Reading a nanobody interface on a putative Protochlamydia toxin, change by change

Target, a putative addiction module toxin from Protochlamydia (possibly one domain of it): MKRYKLKFDCDLKKILSKIPKYDGVLLRKRMTLLEEDPRPNGALKLKGQDNSYRIRCGKYRIIYEIKDNELIVLIIDVDSRKDVYKGL
Starting binder, a nanobody: QVQLVESGGGLVQPGGSLRLSCVDSRSIISSSFNNWYRQAPGKERELVAALISESDTFYADSVKGRFTISRDNAKNTVYLQMRDLKPEDTAVYYCNLEYRRSLRGGPWGQGTQVTVSS

Modelled complex:
């Protein structure tokens, strides 16, 4: 199984500073697992031309792109499921 | 079933140090996320430290700079080194292992009491 490398196209430190610390730990654990399997059960492929996915982690969703040729998982955003008016 | 045994708690004066240990009888520490929690009387259980990866650790703000989480895979043991202990650190300390694939609450130990009192 190929191992991917996490990269970030978002300000993860700023995002994590706005949420409870325990939730931040859960998010970081989930992101670590994407390096081993970028398409786990529960990952939803998003519509569009990019190879983007969404996965749930507690109250949050992690939006990411898989770059298979480069073996990169690019974290694009983390948003709250309570943010009912935020677009996909 | 995974059995976890915490040890190393006790009575210590403010400013003192303790090293907590958590031994895993089934040798799964290296394949798990490793956490330390504590629960003071009348309070909710709180996450104190987590070993997320070899290069990524979490510490609660109240203990950052004073506590260090580590592990020894050969001994199937997770440690919490506590320095500069304060009365507010008084609690029962629990280790917790989370299996990497499930991320669900994993096995808990019975806890070890830490009391910081002059």
């Amino acid at each position: 199984m190929k191992r991917y490398k996490l990269k970030f196209d978002c300000d993860l430190k700023k995002i994590l500073s706005k949420i409870p610390k325990y939730d931040g730990v859960l998010l970081r654990k989930r992101m670590t697992l994407l390096e081993e399997d970028p398409r786990p059960n529960g990952a939803l492929k998003l519509k569009g031309q990019d190879n983007s996915y969404r996965i749930r982690c507690g109250k949050y969703r992690i939006i990411y792109e898989i770059k298979d040729n480069e073996l990169i998982v690019l974290i694009i955003d983390v948003d709250s499921r309570k943010d009912v008016y935020k677009g996909l | 079933q995974v059995q976890l045994v915490e040890s190393g708690g006790g009575l210590v004066q403010p400013g003192g140090s303790l090293r907590l240990s958590c031994v895993d009888s089934r040798s799964i520490i290296s394949s798990s996320f490793n956490n330390w929690y504590r629960q003071a009387p009348g309070k909710e259980r709180e996450l104190v430290a987590a070993l997320i990866s070899e290069s990524d650790t979490f510490y609660a703000d109240s203990v950052k700079g004073r506590f260090t989480i580590s592990r020894d895979n050969a001994k199937n043991t997770v440690y919490l080194q506590m320095r500069d202990l304060k009365p507010e650190d008084t609690a029962v300390y629990y280790c917790n292992l989370e299996y990497r694939r499930s991320l669900r609450g994993g096995p808990w130990g019975q806890g070890t009491q830490v009391t910081v009192s002059s």

Residues are numbered sequentially along each chain as shown, not by an antibody scheme. Every structure and every verdict on binding here comes from computation, not from experiment.

The site lies mostly along helical parts of the target. It mixes greasy residues (Val25, Leu33, the ring of Tyr22) with positively charged ones (Lys21, Arg28, Lys29, Arg30) and one acid, Glu36. In the starting model, the binder's CDR1 places Phe33 against Lys29 and Leu33, while Asn35 hydrogen-bonds to Lys29. In CDR2, Ile52 lies against Val25, Arg28 and Lys29, Asp56 forms a salt bridge with Arg28, and Phe58 covers Lys21 and Val25. Next to them, framework Leu47 meets Tyr22 and Val25, and framework Asp61 pairs with Lys21. In CDR3, Glu98 pairs with Lys29, Arg100 touches Leu33 and pairs with Glu36, and Leu103 nestles among Lys29, Arg30 and Leu33.

Each round below makes one or more changes to the reference, meaning the best design so far.

1. Round 1 puts aspartic acid in place of Asn35 in CDR1, and aspartic acid in place of Arg101 and serine in place of Gly106 in CDR3. The new design is expected to be a stronger binder, and all three changes enter the reference. Asn35 had a hydrogen bond to target Lys29; Asp35 has a salt bridge with it. Arg101 only grazed Glu36 and Asp37 of the target, and Asp101 holds no steady contact; nor does residue 106, before or after. Leu47 loses Tyr22. The new charge pairing at Lys29 probably helps, but the three changes were not separated.

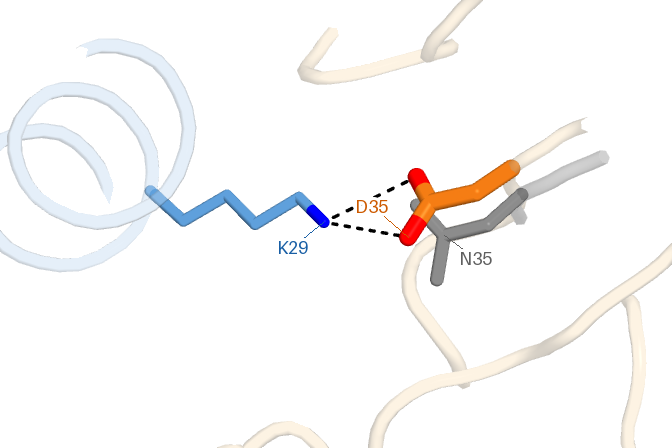
Aspartic acid in place of Asn35, with the old side chain in gray, the new one in orange and target Lys29 in blue. Here and below, any dashes link polar atoms that lie close in one sampled model; the discussion ignores those that don't recur across predictions.

2. Round 2 puts tyrosine in place of Ala50 in CDR2, and glutamic acid in place of Arg100 and tyrosine in place of Leu103 in CDR3. This version is expected to be a much weaker binder, so the reference stands. There, Ala50 lightly brushes target Val25, Arg100 lies on Leu33 and pairs with Glu36, and Leu103 rests on Leu26 and Arg30. With the changes, the model finds no binding arrangement it can trust, so no new contacts can be read. One likely cost is Glu100, which would bring a negative charge towards the target's own Glu36.

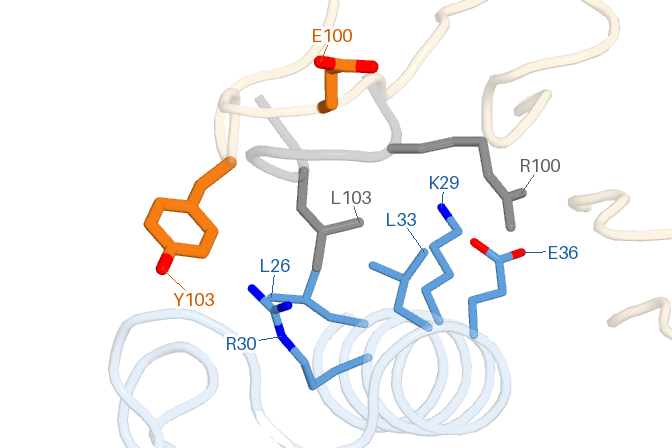
Tyrosine in place of Leu103 and glutamic acid in place of Arg100, laid onto the earlier design's pose, with target Leu26, Lys29, Arg30, Leu33 and Glu36.

3. Round 3 puts glutamic acid in place of Asp56 in CDR2 and proline in place of Gly105 in CDR3. The pair is expected to be a stronger binder, and both changes join the reference. Residue 56 keeps its salt bridge with target Arg28, now through a side chain one carbon longer. Residue 105 has no steady contact with the target either way. The contacts therefore do not explain the gain, nor show which change brings it.

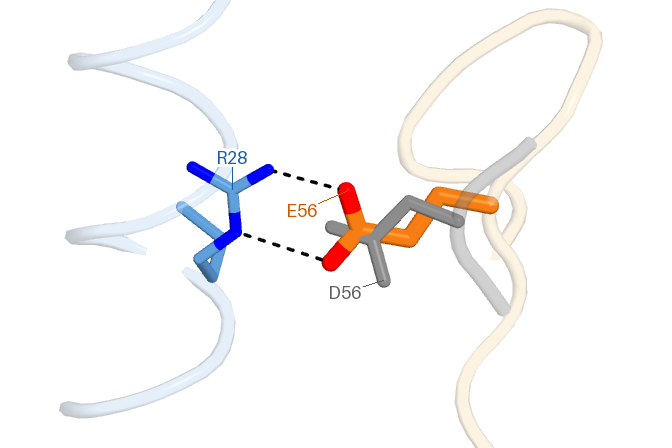
Glutamic acid in place of Asp56, beside target Arg28.

4. Round 4 makes a single change, threonine in place of Glu98 in CDR3. It is expected to be a stronger binder and becomes the reference. Glu98 had a salt bridge with target Lys29; Thr98 makes a hydrogen bond to the same lysine and also lies against it. Leu103 loses its contact with Leu33. Since Asp35 already pairs with Lys29, a second acid there may be dispensable. With only one change made, the gain belongs to threonine.

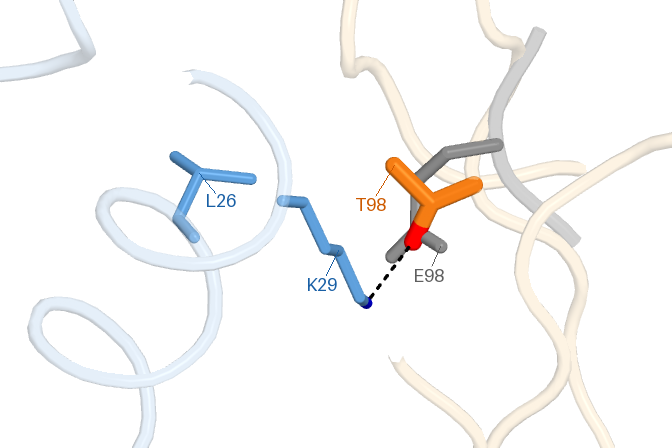
Threonine in place of Glu98, with target Leu26 and Lys29.

5. Round 5 puts glutamine in place of Phe33 in CDR1 and tyrosine in place of Arg100 in CDR3. The result is expected to be a much weaker binder, and the reference is kept. Phe33 had rested on target Lys29 and Leu33, and Arg100 on Leu33 while pairing with Glu36. The altered design has no dependable modelled pose. Tyrosine cannot supply arginine's positive charge to Glu36, which may be part of the loss, though glutamine's share is unknown.

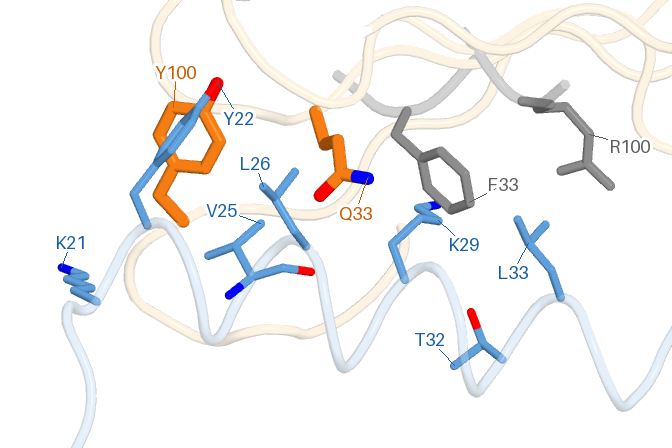
Glutamine in place of Phe33 and tyrosine in place of Arg100, with target Lys21, Tyr22, Val25, Leu26, Lys29, Thr32 and Leu33.

6. Round 6 puts glutamine in place of Glu56 and isoleucine in place of Phe58 in CDR2, and histidine in place of Arg100 in CDR3. The trio is expected to be a weaker binder and is set aside. Gln56 keeps only a hydrogen bond to target Arg28 where there was a salt bridge. His100 still touches Leu33 but loses Glu36. Ile58 gives up Lys21, keeps Val25 and reaches Arg28. Nearby, Ala50 gains Val25 and Leu103 gains Leu33, while Ile52 loses Val25. The two lost salt bridges may outweigh the added greasy contacts.

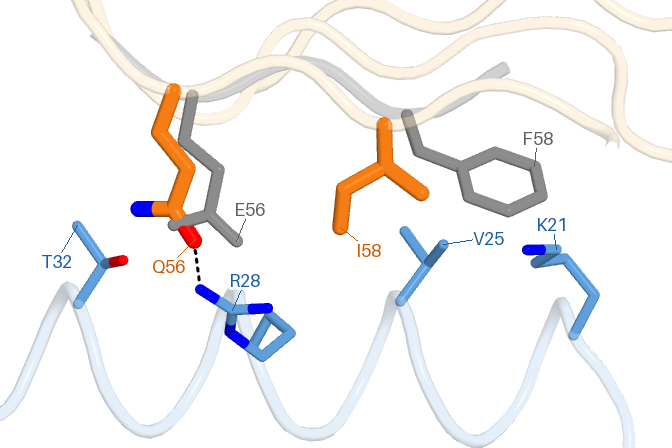
Isoleucine in place of Phe58 and glutamine in place of Glu56, with target Lys21, Val25, Arg28 and Thr32.

7. Round 7 puts leucine in place of Asp35 in CDR1 and threonine in place of Glu56 in CDR2. Together they are expected to be a much weaker binder, and neither is carried forward. In the reference these two acids form salt bridges, Asp35 with target Lys29 and Glu56 with Arg28. Neither replacement carries a charge, so both pairings become impossible, a plausible reason for the drop. The model no longer settles on a reliable way to dock.

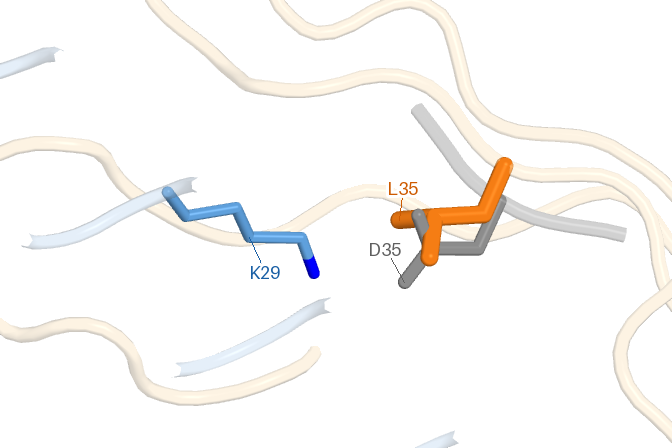
Leucine in place of Asp35, near target Lys29.

8. Round 8 puts methionine in place of Phe33 in CDR1, and glutamic acid in place of Ser53 and leucine in place of Phe58 in CDR2. This design is expected to be a much weaker binder, so the reference does not move. Phe33 had covered target Lys29 and Leu33, Phe58 had covered Lys21 and Val25, and Ser53 merely skimmed Thr32. No trustworthy pose remains. Two aromatic rings disappear at once, which may matter, but this round cannot divide the blame.

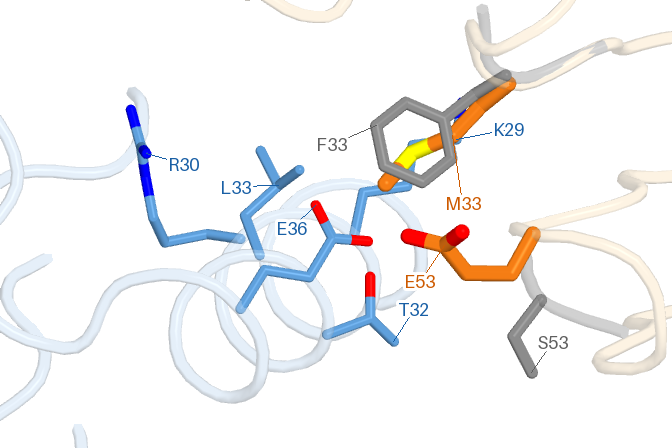
Methionine in place of Phe33 and glutamic acid in place of Ser53, laid onto the earlier design's pose, with target Lys29, Arg30, Thr32, Leu33 and Glu36.

9. Round 9 puts arginine in place of Ala50 and threonine in place of Ile52 in CDR2, and isoleucine in place of Pro105 in CDR3. It is expected to be a much weaker binder, and the reference remains. Ile52 had lain across target Val25, Arg28 and Lys29, Ala50 had just met Val25, and Pro105 had no steady contact. Binding can no longer be modelled with any certainty. Arg50 would add positive charge to a neighbourhood already rich in it, one possible cause among three changes.

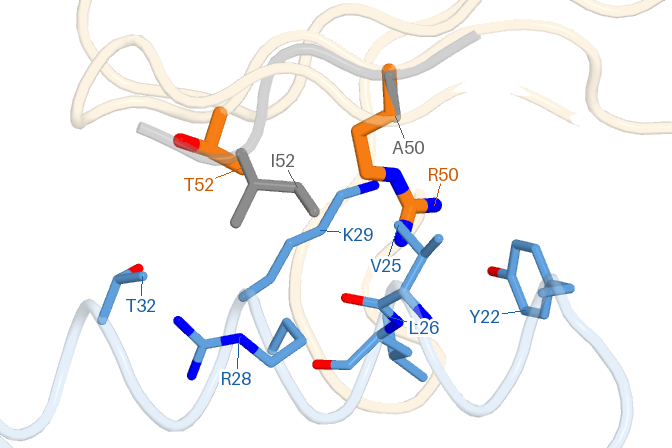
Threonine in place of Ile52 and arginine in place of Ala50, laid onto the earlier design's pose, with target Tyr22, Val25, Leu26, Arg28, Lys29 and Thr32.

10. Round 10 puts tyrosine in place of Ile52 and tryptophan in place of Phe58 in CDR2, and aspartic acid in place of Arg100 in CDR3. The combination is expected to be a much weaker binder and is dropped. The reference uses Ile52 against target Val25, Arg28 and Lys29, Phe58 against Lys21 and Val25, and Arg100 against Leu33 and Glu36. None of these contacts can be followed, because the new pose is unreliable. Asp100 would face Glu36 with a like charge, a probable penalty; the effect of the two larger rings stays unresolved.

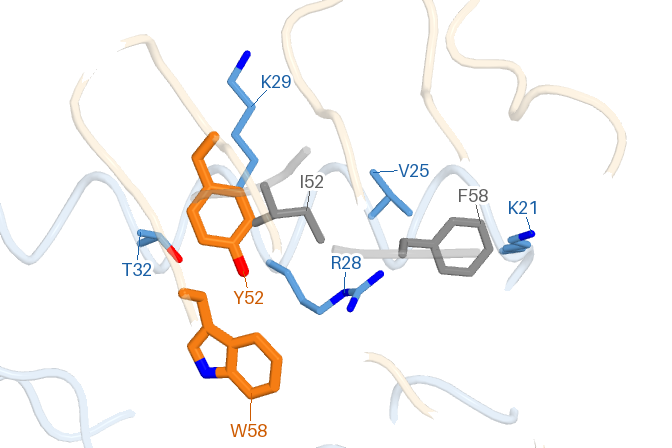
Tyrosine in place of Ile52 and tryptophan in place of Phe58, with target Lys21, Val25, Arg28, Lys29 and Thr32.

11. Round 11 makes one change, phenylalanine in place of Pro105 in CDR3. It is expected to be a weaker binder, and proline stays. Pro105 has no steady contact, whereas Phe105 lies against target Tyr22. Framework Tyr37, which holds Tyr22 in the reference, loses it. One aromatic contact thus seems to replace another rather than add to it.

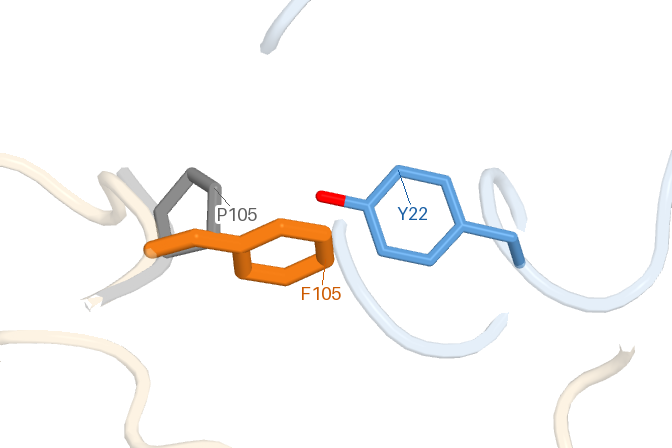
Phenylalanine in place of Pro105, with target Tyr22.

12. Round 12 puts histidine in place of Phe33 in CDR1 and aspartic acid in place of Ser53 in CDR2. The pair is expected to be a much weaker binder, and the reference is unchanged. Phe33 had been seated on target Lys29 and Leu33; Ser53 had only a slight contact with Thr32. The model offers no pose firm enough to interpret. Histidine keeps an aromatic ring but is more polar than phenylalanine, which may suit Leu33 less well. Asp53 could contribute too.

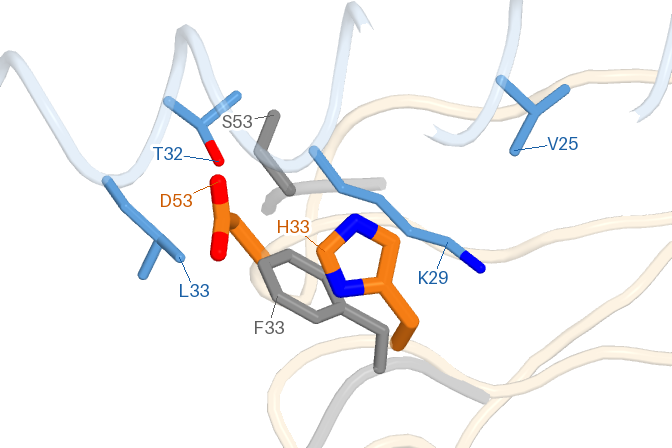
Histidine in place of Phe33 and aspartic acid in place of Ser53, laid onto the earlier design's pose, with target Val25, Lys29, Thr32 and Leu33.

13. Round 13 tests proline in place of Ser53 in CDR2, alone. It is expected to be a weaker binder, so serine is retained. Pro53 has the same faint contact with target Thr32 that Ser53 had, and Leu103 even gains Leu33. The listed contacts do not account for the loss.

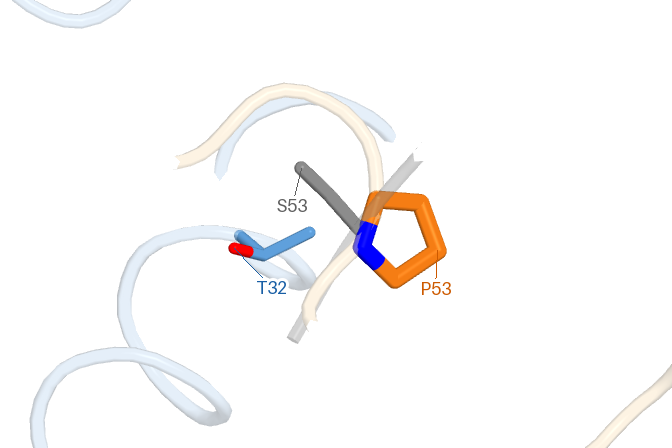
Proline in place of Ser53, beside target Thr32.

14. Round 14 puts glutamic acid in place of Asp35 in CDR1, alanine in place of Glu56 in CDR2 and proline in place of Leu103 in CDR3. The design is expected to be a much weaker binder, and the reference holds. Asp35 had paired with target Lys29, Glu56 with Arg28, and Leu103 had rested on Leu26 and Arg30. No pose can be relied on afterwards. Ala56 has no charge to offer Arg28, which may contribute. Glu35 keeps the acid but is longer, and its own effect is hidden by the other changes.

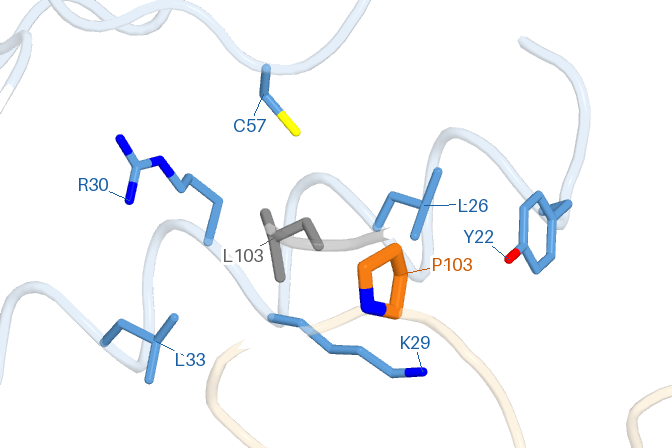
Proline in place of Leu103, with target Tyr22, Leu26, Lys29, Arg30, Leu33 and Cys57.

15. Round 15 returns to position 58 in CDR2 with leucine in place of Phe58, this time alone. It is expected to be a weaker binder, and phenylalanine stays. Leu58 keeps target Val25 and gains Arg28 but leaves Lys21, which instead receives a hydrogen bond from the backbone of Tyr59. Ala50 gains Val25 and Leu103 gains Leu33, while Ile52 loses Val25 and Arg28. Leucine has no aromatic ring, and the rearranged contacts apparently do not make up for it.

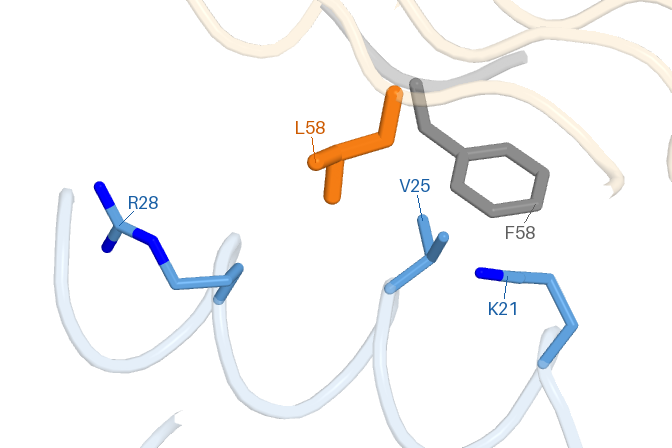
Leucine in place of Phe58, with target Lys21, Val25 and Arg28.

16. Round 16 puts tyrosine in place of Phe58 in CDR2, and leucine in place of Asp101 and isoleucine in place of Leu103 in CDR3. The set is expected to be a weaker binder and goes no further. Tyr58 preserves both contacts, with target Lys21 and Val25. Leu101 comes just within reach of Arg30, where Asp101 had nothing steady. Ile103 keeps Leu26 but gives up Arg30. That lost contact may explain some of the decline, though the changes were made together.

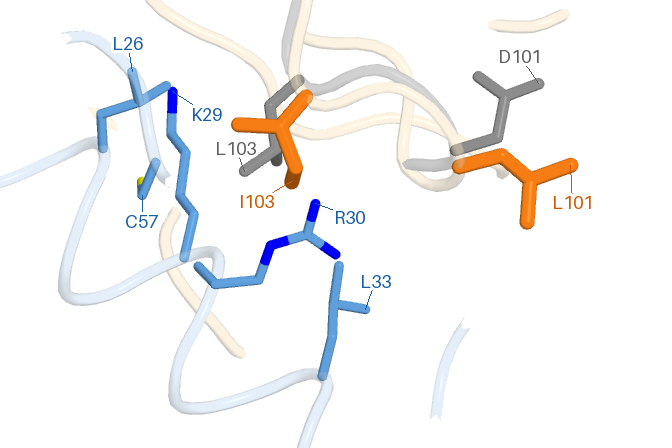
Isoleucine in place of Leu103 and leucine in place of Asp101, with target Leu26, Lys29, Arg30, Leu33 and Cys57.

17. Round 17 isolates position 100 in CDR3, with leucine in place of Arg100. It is expected to be a much weaker binder, so arginine remains. Leu100 still lies on target Leu33, but the salt bridge with Glu36 is gone. Losing that charge pairing is the likeliest reason. It may not be the whole story, since His100 in Round 6 also lost it, in other company, with a milder predicted drop.

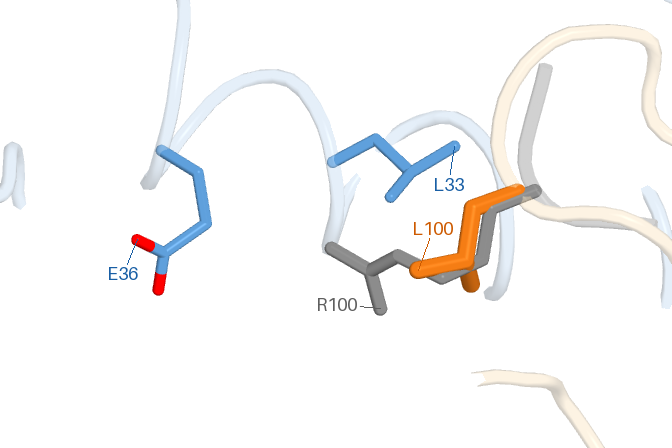
Leucine in place of Arg100, with target Leu33 and Glu36.

18. Round 18 puts glutamine in place of Phe33 in CDR1 and glutamine in place of Ser53 in CDR2. The double change is expected to be a much weaker binder, and the reference is kept. Phe33 had sat on target Lys29 and Leu33, and Ser53 had hardly met Thr32. Once more the modelled pose is too uncertain to read. Glutamine is polar and lacks a ring, so it probably makes a poorer partner for Leu33, but Gln53 was not tested separately.

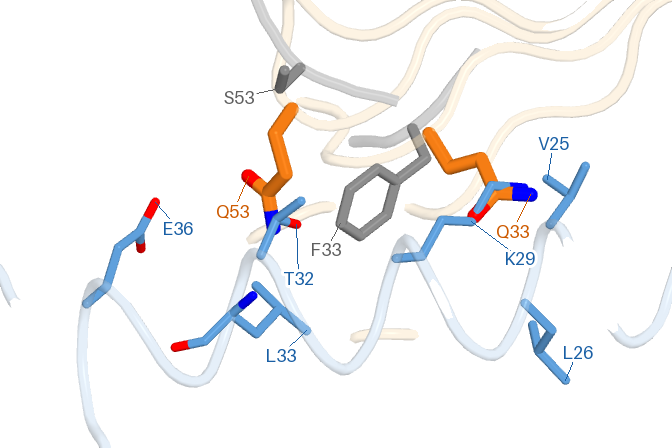
Glutamine in place of Phe33 and glutamine in place of Ser53, laid onto the earlier design's pose, with target Val25, Leu26, Lys29, Thr32, Leu33 and Glu36.

The best design overall is the reference set in Round 4. It carries Asp35, Glu56, Thr98, Asp101, Pro105 and Ser106, and is expected to be a much stronger binder than the starting nanobody.

Final binder: QVQLVESGGGLVQPGGSLRLSCVDSRSIISSSFNDWYRQAPGKERELVAALISESETFYADSVKGRFTISRDNAKNTVYLQMRDLKPEDTAVYYCNLTYRDSLRPSPWGQGTQVTVSS

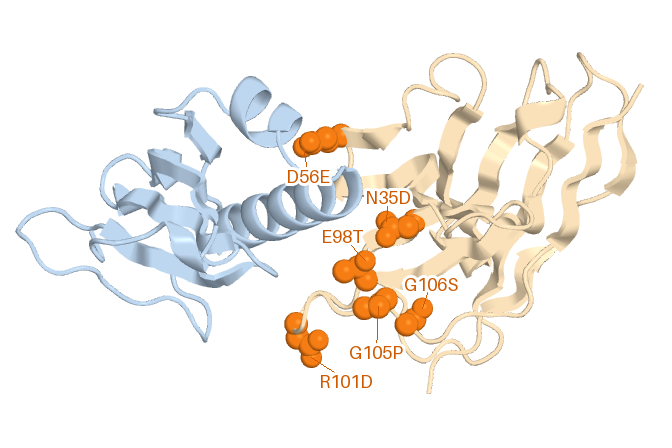
The whole final complex, with the target in pale blue, the binder in pale orange and the side chains that differ from the start as orange spheres.

What does this target want from a binder? The predictions favor acids facing its positive charges: Asp35 for Lys29 and Glu56 for Arg28. Replacements at both positions did poorly, but always alongside other changes. At position 98, threonine is favored over glutamic acid, and that result is isolated.

Position 100 calls for a positive charge that can meet Glu36 while the side chain also touches Leu33. Leucine alone is predicted to be costly there, and both acids appeared only in much weaker combinations.

The greasy positions need side chains that fit. Phenylalanine is favored at 58, where leucine alone is predicted to be weaker. Phe33, Ile52 and Leu103 also look worth keeping, though their replacements were never tested alone. Leu47 and Tyr37 add framework contacts with Val25 and Tyr22.

Quiet positions still deserve care. Proline at 53 and phenylalanine at 105 are each predicted to weaken binding, although neither costs residue 53 or 105 a contact of its own. The predictions therefore favor keeping Ser53 and Pro105, avoiding an acid at position 100, and not judging a change by its number of contacts alone.